Engineer: The target is a nuclear transport factor 2 family protein, with this sequence: MAELTAQYALGVNQGWEGAAVDINALSDIFAPDAVWQSRMMGVRAAGLEAIVVGVEEGTRATDFAMHSYTNPVIQIDGERAHARWLLFIASRRHAGPPNMVYLEDVIGYVRTESGWRIQSVERRFGMELVEDASSHRNG

The starting minibinder is: RFIPRDEIEREFKDLKEYIKEKVKEYSNGKDDDELYEKIMKEENKVAIRTFIHGGGSILEFNREFRKFVDDFLKKL

This is the structural model for those sequences.
Amino acid sequence: MAELTAQYALGVNQGWEGAAVDINALSDIFAPDAVWQSRMMGVRAAGLEAIVVGVEEGTRATDFAMHSYTNPVIQIDGERAHARWLLFIASRRHAGPPNMVYLEDVIGYVRTESGWRIQSVERRFGMELVEDASSHRNG
Amino acid sequence: RFIPRDEIEREFKDLKEYIKEKVKEYSNGKDDDELYEKIMKEENKVAIRTFIHGGGSILEFNREFRKFVDDFLKKL
């Protein structure tokens, strides 16, 4: 599970030392019916196709993205597993200031004939560090 | 600027309230669930591409999507 999650993070890193997002790797990482969501944000991408489209579209709007998963608490139950991850992302959109976000990802995994796959991601935002445009405007 | 979780949650709640209010204004003071759901489908699409890749920014998302809502309703 930890290696699979690291492969996901590496596969979606962008701009860092010339890294390019590897869209084709997503089908080896996610199950075909995987769900990526954040109930906190009211957002849901159901199925590999929706996840791929979302990553592709996000990539085109982004100059830089570096994803770091740490401190997993992993529980394995037969052919399923769940892990609670701390996640740090440093990124910059083309037209925007850079930001840094600490998040919590709860990831569900399923074992297939081809190995483990991500079946679900539930993302919760913990904090964001960003330049305050209103402070700049007032100054 | 440091933006904690409960402020992020408030920003998203405020966005939903903004959308409901704008839909009601457009609909002569009446609720319009069909129009609201149409806008929320677009919100989900924009949110997926914003947050699934590179952490995103809640404040930038809210600002940009409020502008989208305003522009969308003017075109109807």

Analyst: Every structure and binding change here is a computational prediction, not an experimental observation.

Engineer: What do the binder mutations R1V and E9R do? Arg1 makes a backbone hydrogen bond with target Val130, and Glu9 rests on target Met40.

Analyst: The candidate comes out behind in the prediction. Both contacts survive, though binder Ile3 loses its packing on Val130. Arg9 may add unwelcome positive charge near target Arg124.

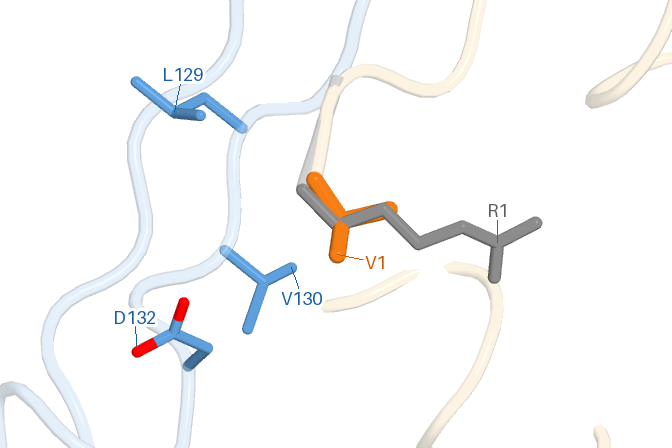
R1V beside target Leu129, Val130 and Asp132, with the old side chain gray, the new one orange and target residues blue. Only one of the repeated predictions is pictured each time, with dashes for its possible hydrogen bonds; the text counts only contacts that most of the models share.

Engineer: What about R5Y, I52F, G54L and E60L? Arg5 lies along target Met40 and Arg124 to Gly126, and Ile52 sits among target Trp36, Ile51, Gly54 and Val55. Binder Gly54 hydrogen-bonds to target His67, and Glu60 grazes target Arg93.

Analyst: Computed binding goes down sharply. The binder has no reliable placement, so its new contacts are unknown. Larger side chains at 52 and 54 may crowd the interface.

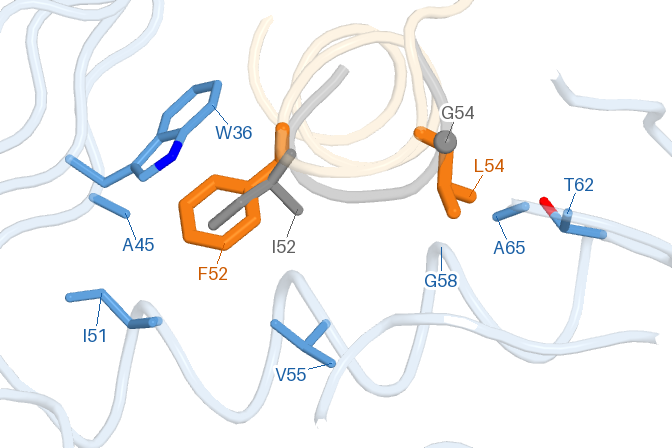
I52F and G54L near target Trp36, Ile51, Val55 and Thr62.

Engineer: And I3L, F12H and E43H? Ile3 packs against target Glu128 and Val130, Phe12 covers target Met41 and Gly42, and Glu43 only brushes that pair.

Analyst: These are predicted to strengthen binding, and the candidate becomes the parent sequence. Leu3 retains just a backbone bond to Glu128, His12 stays on Met41, and His43 remains marginal. Binder Ile58 gains contact with target Phe125, but the contacts don't clearly explain the improvement.

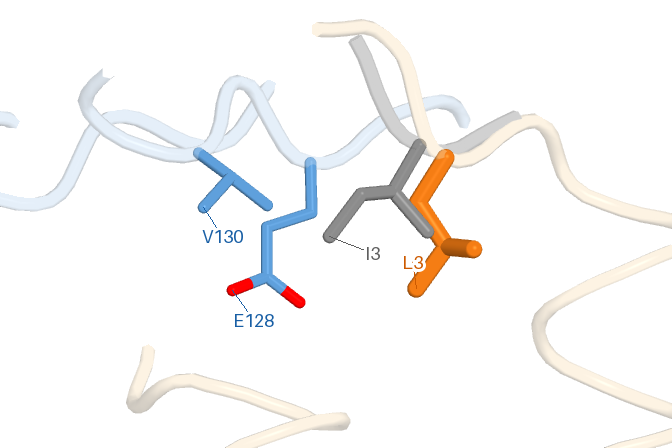
I3L beside target Glu128 and Val130.

Engineer: How about R1I, N44F, I48F and F51I? Arg1 pairs with target Val130, Asn44 hydrogen-bonds to target Arg44's backbone, Ile48 lies over target Val43 to Ala45, and Phe51 meets target Met41 and Phe125.

Analyst: This falls far behind the parent sequence in the prediction. Ile1 adds packing, and binder Phe48 and Ile51 both reach target Trp36. However, Phe44 loses the hydrogen bond and binder Ala47 leaves Val43. The changed shapes may unseat the second helix, so extra hydrophobic contact needn't mean a better fit.

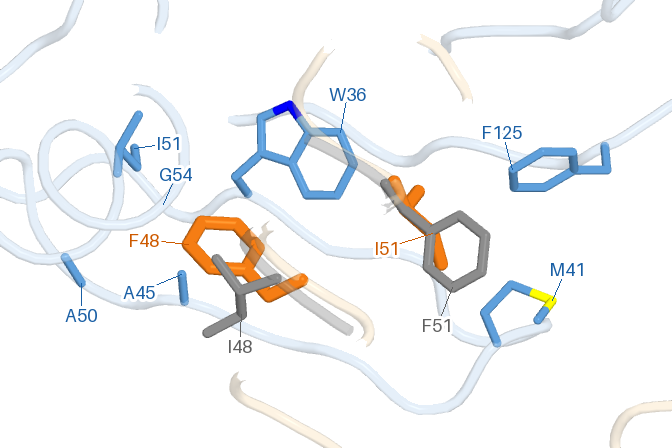
I48F and F51I among target Trp36, Met41, Ala45 and Phe125.

Engineer: Take E9P and I52F. Glu9 touches target Met40, and Ile52 occupies the pocket by target Trp36.

Analyst: The pair is predicted to weaken binding greatly. Pro9 still touches Met40, while Phe52 keeps most pocket contacts but loses target Gly54. Proline lacks the backbone NH that helices use and may distort the first helix, or the ring may fit poorly.

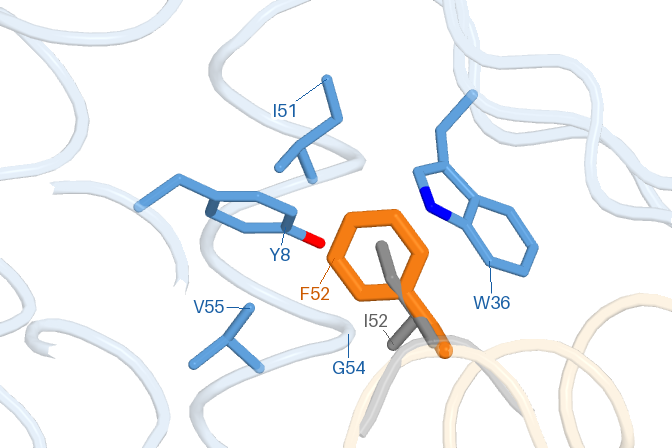
I52F among target Tyr8, Trp36, Ile51, Gly54 and Val55.

Engineer: What happens with N44D and R49Q? Asn44 bonds to target Arg44's backbone, and Arg49 forms a salt bridge with target Glu57.

Analyst: Computed binding goes down steeply. Asp44 merely skims target Gly42, and Gln49 touches Glu57 without the charge pairing. Aspartate cannot donate a hydrogen bond as asparagine does, so losing these polar anchors is a plausible cause.

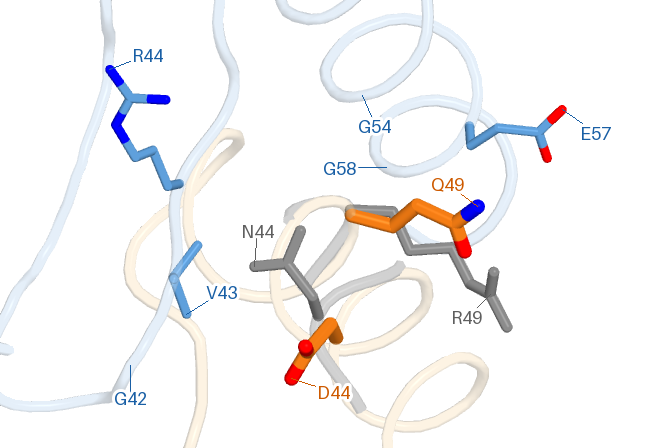
R49Q and N44D near target Gly42, Arg44 and Glu57.

Engineer: Consider T50H and I58V. Thr50 has no lasting target contact, while Ile58 packs against target Met41 and Phe125 and bonds through its backbone to target Glu128.

Analyst: This comes out ahead in the prediction and is the new parent sequence. His50 packs against and hydrogen-bonds to target Arg93, Val58 preserves the old contacts, and binder Leu59 reaches target Val130. These gains may outweigh the backbone bonds lost at binder Phe51 and Gly56.

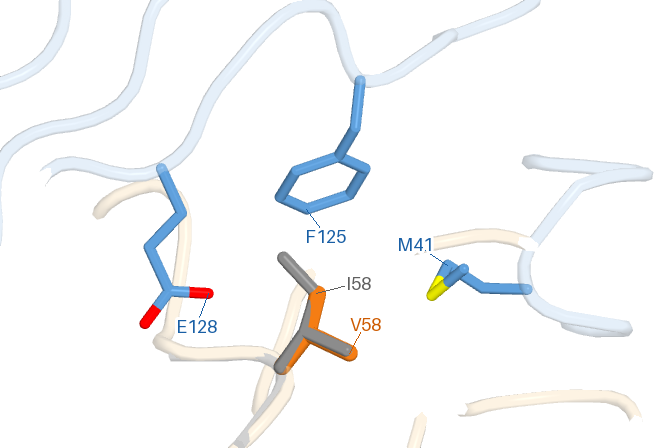
I58V beside target Met41, Phe125 and Glu128.

Engineer: What of L3I, H12F, E25D and H50T? Leu3 lies along target Glu128 and Val130, His12 now bonds to target Met41's backbone, Glu25 has no steady partner, and His50 holds target Arg93.

Analyst: Predicted binding goes down. Ile3 keeps the same contacts and Asp25 stays uninvolved, but Phe12 loses the hydrogen bond and Thr50 lets go of Arg93. That suggests the histidines contribute, though neither is isolated.

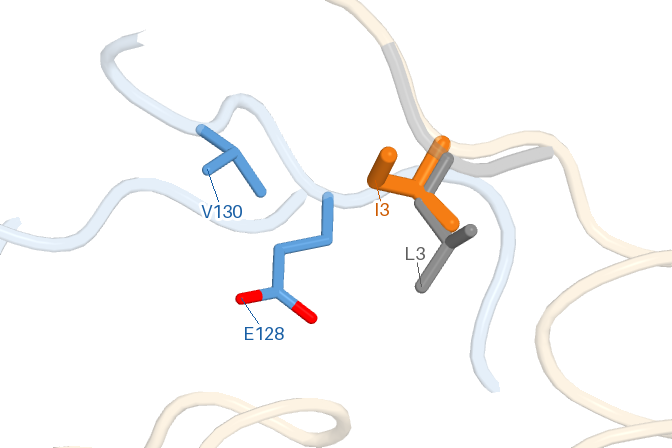
L3I next to target Glu128 and Val130.

Engineer: And I8L with A47G? Ile8 nestles among target Met40, Met41, Phe125 and Met127, and Ala47 touches target Val43.

Analyst: Computed binding is essentially unchanged, and the parent sequence stays. Leu8 shifts to target Met127 and Glu128, while Gly47 hardly reaches Val43. Binder Phe51 picks up Val43, perhaps compensating.

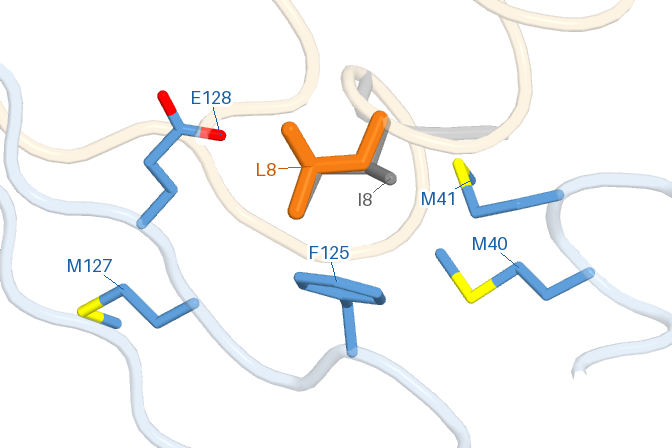
I8L among target Met40, Met41, Phe125, Met127 and Glu128.

Engineer: What do H12Y, I52W and S57H do? His12 bonds to target Met41, Ile52 fills the target's Trp36 pocket, and Ser57 hydrogen-bonds to target Glu128.

Analyst: They come out far behind in the prediction. Trp52 adds a hydrogen bond to target Tyr8, and His57 reaches target Arg93 and Asn99. Tyr12 loses the Met41 bond, though, and binder Ile8 and Leu59 shed contacts. The larger rings may push the binder out of position.

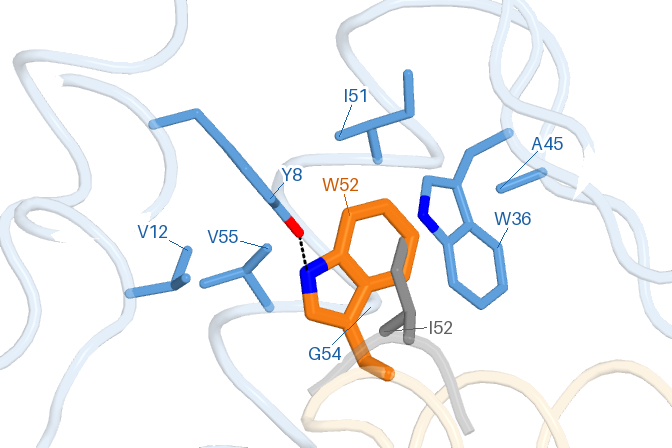
I52W among target Tyr8, Trp36, Ile51 and Val55.

Engineer: How do H43S, F51E and H53T fare? His43 skirts target Met41 and Gly42, and Phe51 packs against Met41 and target Phe125. His53 contacts target Val12, Gly58, Thr59 and Thr62 and hydrogen-bonds to target Gln14.

Analyst: They are predicted to weaken binding markedly. Ser43 has no stable contact, Glu51 sits among target Trp36, Met41 and Val43, and Thr53 loses Gln14 and most of the histidine's neighbors. Placing a charge among hydrophobic residues is probably costly, as is emptying the histidine's site.

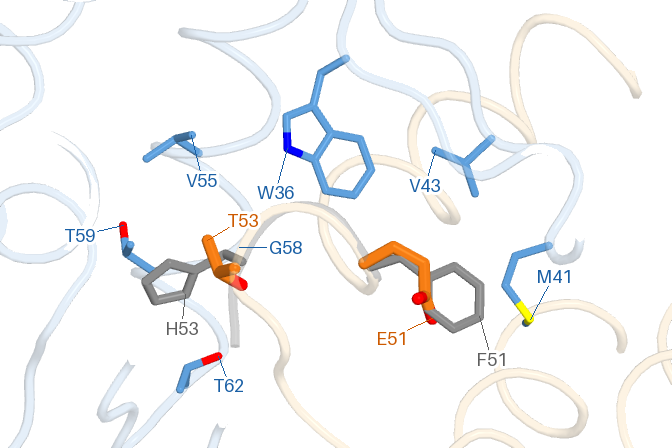
H53T and F51E near target Trp36, Met41, Val55 and Gly58.

Engineer: What about H50E, G56Q and S57L? His50 engages target Arg93, Gly56 grazes target Asn99 and Phe125, and Ser57 bonds to target Glu128.

Analyst: The candidate is behind in the prediction. Glu50 forms a salt bridge with Arg93 and Gln56 also bonds to it, but binder Glu60 loses its own bridge there. Leu57 packs against Asn99 and Glu128 without the hydrogen bond. Arg93 may simply be trading partners while the loop loses an anchor.

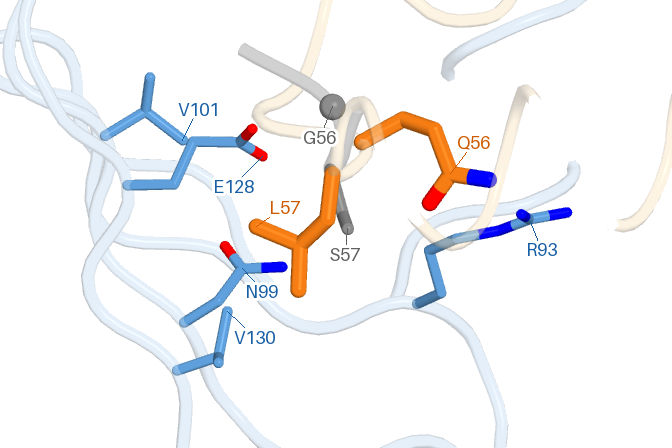
S57L and G56Q near target Arg93, Asn99 and Glu128.

Engineer: Take I48L, R49Q, H50D and I52L. Ile48 covers target Val43 to Ala45, Arg49 pairs with target Glu57, His50 meets target Arg93, and Ile52 sits by target Trp36.

Analyst: Computed binding goes down a long way. The leucines keep the isoleucines' contacts and Asp50 bridges to Arg93, but Gln49 forfeits the Glu57 salt bridge. That loss may matter, as may leucine's different branching.

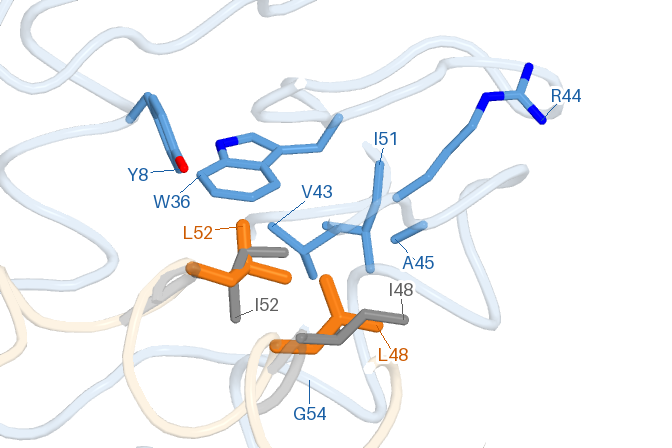
I52L and I48L near target Trp36, Val43, Ala45 and Ile51.

Engineer: And N44I, I48F, H53F and G54S? Asn44 and Ile48 hold the target strand around Arg44, His53 bonds to target Gln14, and binder Gly54's backbone bonds to target His67 and Ser91.

Analyst: The prediction puts this far behind. Ile44 loses its hydrogen bond, Phe48 leaves Arg44, and Ser54 swaps His67 for target Thr62. Phe53 abandons Gln14 for the Trp36 pocket, where binder Ile52 loses target Val55. The two may be competing for space.

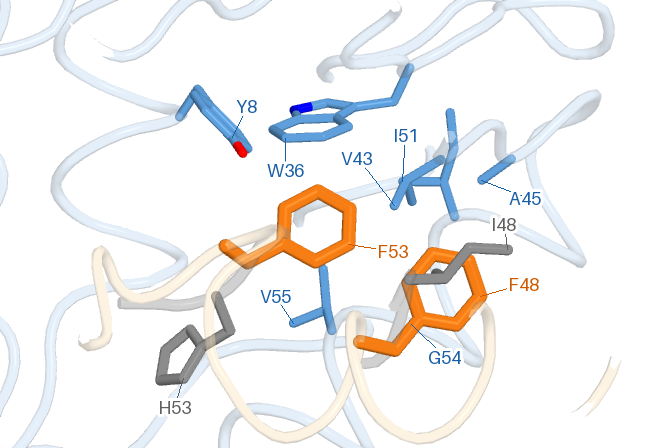
H53F and I48F near target Trp36, Val43, Ile51 and Val55.

Engineer: Consider H12F, R49Q, V58L and E60I. His12 bonds to target Met41, Val58 packs against Met41 and target Phe125, and Arg49 and Glu60 bridge to target Glu57 and Arg93, respectively.

Analyst: Binding is predicted to weaken substantially. Phe12 loses the hydrogen bond, Leu58 loses the packing, and both salt bridges vanish, with Ile60 finding no replacement partner. The losses probably add up.

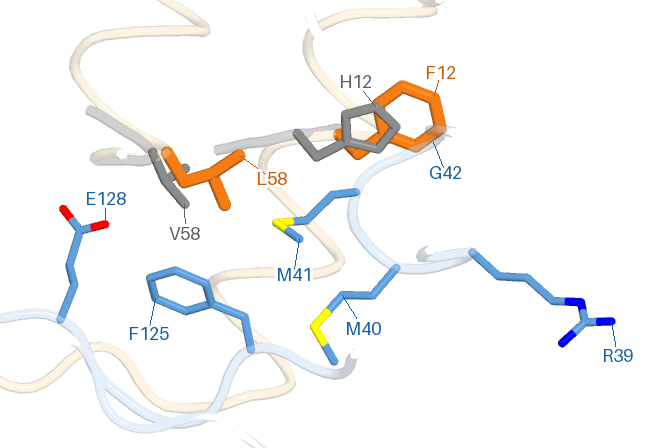
H12F and V58L near target Met41, Gly42, Phe125 and Glu128.

Engineer: What happens with F2L, P4F, R5S and E60L? Phe2 lies on target Met127 and Leu129, and Pro4 brushes target Gly126. Arg5 contacts target Met40, Phe125 and Gly126 close to target Arg124, and Glu60 bridges to target Arg93.

Analyst: Computed binding goes up, and this becomes the parent sequence. Leu2 keeps both contacts, Phe4 adds packing on Met127, and Ser5 preserves the backbone bond to Gly126 without a positive charge beside Arg124. Leu60 trades its salt bridge for target Pro97 and Val130. Reduced repulsion and new hydrophobic packing may both help. E60L also appeared in the candidate with no reliable placement, so its own effect is uncertain.

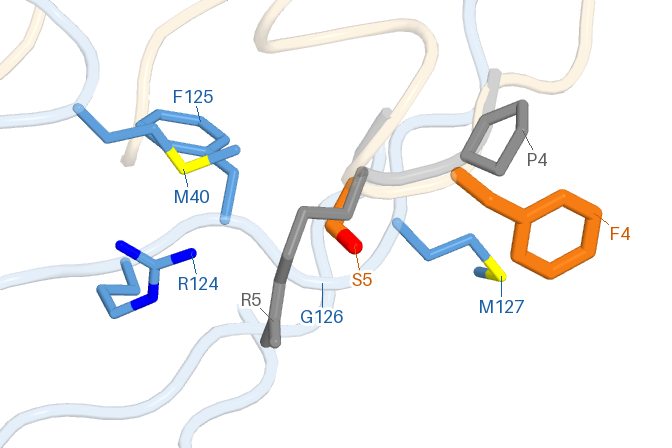
R5S and P4F near target Met40, Arg124, Gly126 and Met127.

Engineer: Which design is best overall?

Analyst: That one, which is far ahead of the start in the prediction and has a confidently modelled interface. It carries F2L, I3L, P4F, R5S, F12H, E43H, T50H, I58V and E60L: RLLFSDEIEREHKDLKEYIKEKVKEYSNGKDDDELYEKIMKEHNKVAIRHFIHGGGSVLLFNREFRKFVDDFLKKL

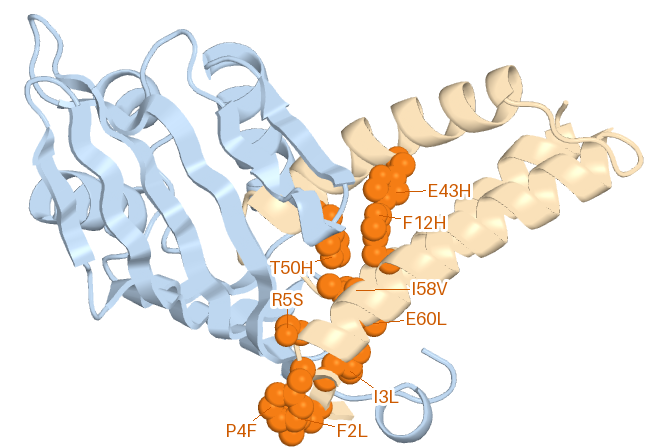
The final complex, with the target pale blue, the binder pale orange and side chains that differ from the start as orange spheres.

Engineer: What does this target want from a binder?

Analyst: Mutations came in groups, so individual preferences are inferences. The predictions favor backbone pairing of binder positions 1, 3 and 5 with the target strand from Gly126 to Val130. They favor hydrophobic side chains at 2 and 4 over target Met127, and at 59 and 60 over Val130, with a small neutral residue at 5.

At the center, they favor binder Ile48 on target Val43 to Ala45, Ile52 in the Trp36 pocket, and Phe51 and Val58 against target Met41 and Phe125. Position 8 appears to accept isoleucine or leucine.

The favored polar contacts come from binder His12 at target Met41, Asn44 at Arg44, His50 at Arg93, His53 at Gln14 and Ser57 at Glu128. Binder Arg49 by target Glu57 also seems worth keeping, although the final model shows only packing there.

The predictions argue against aromatic rings at 48 or 52, charge at 51, arginine or proline at 9, and replacing the loop glycines at 54 and 56.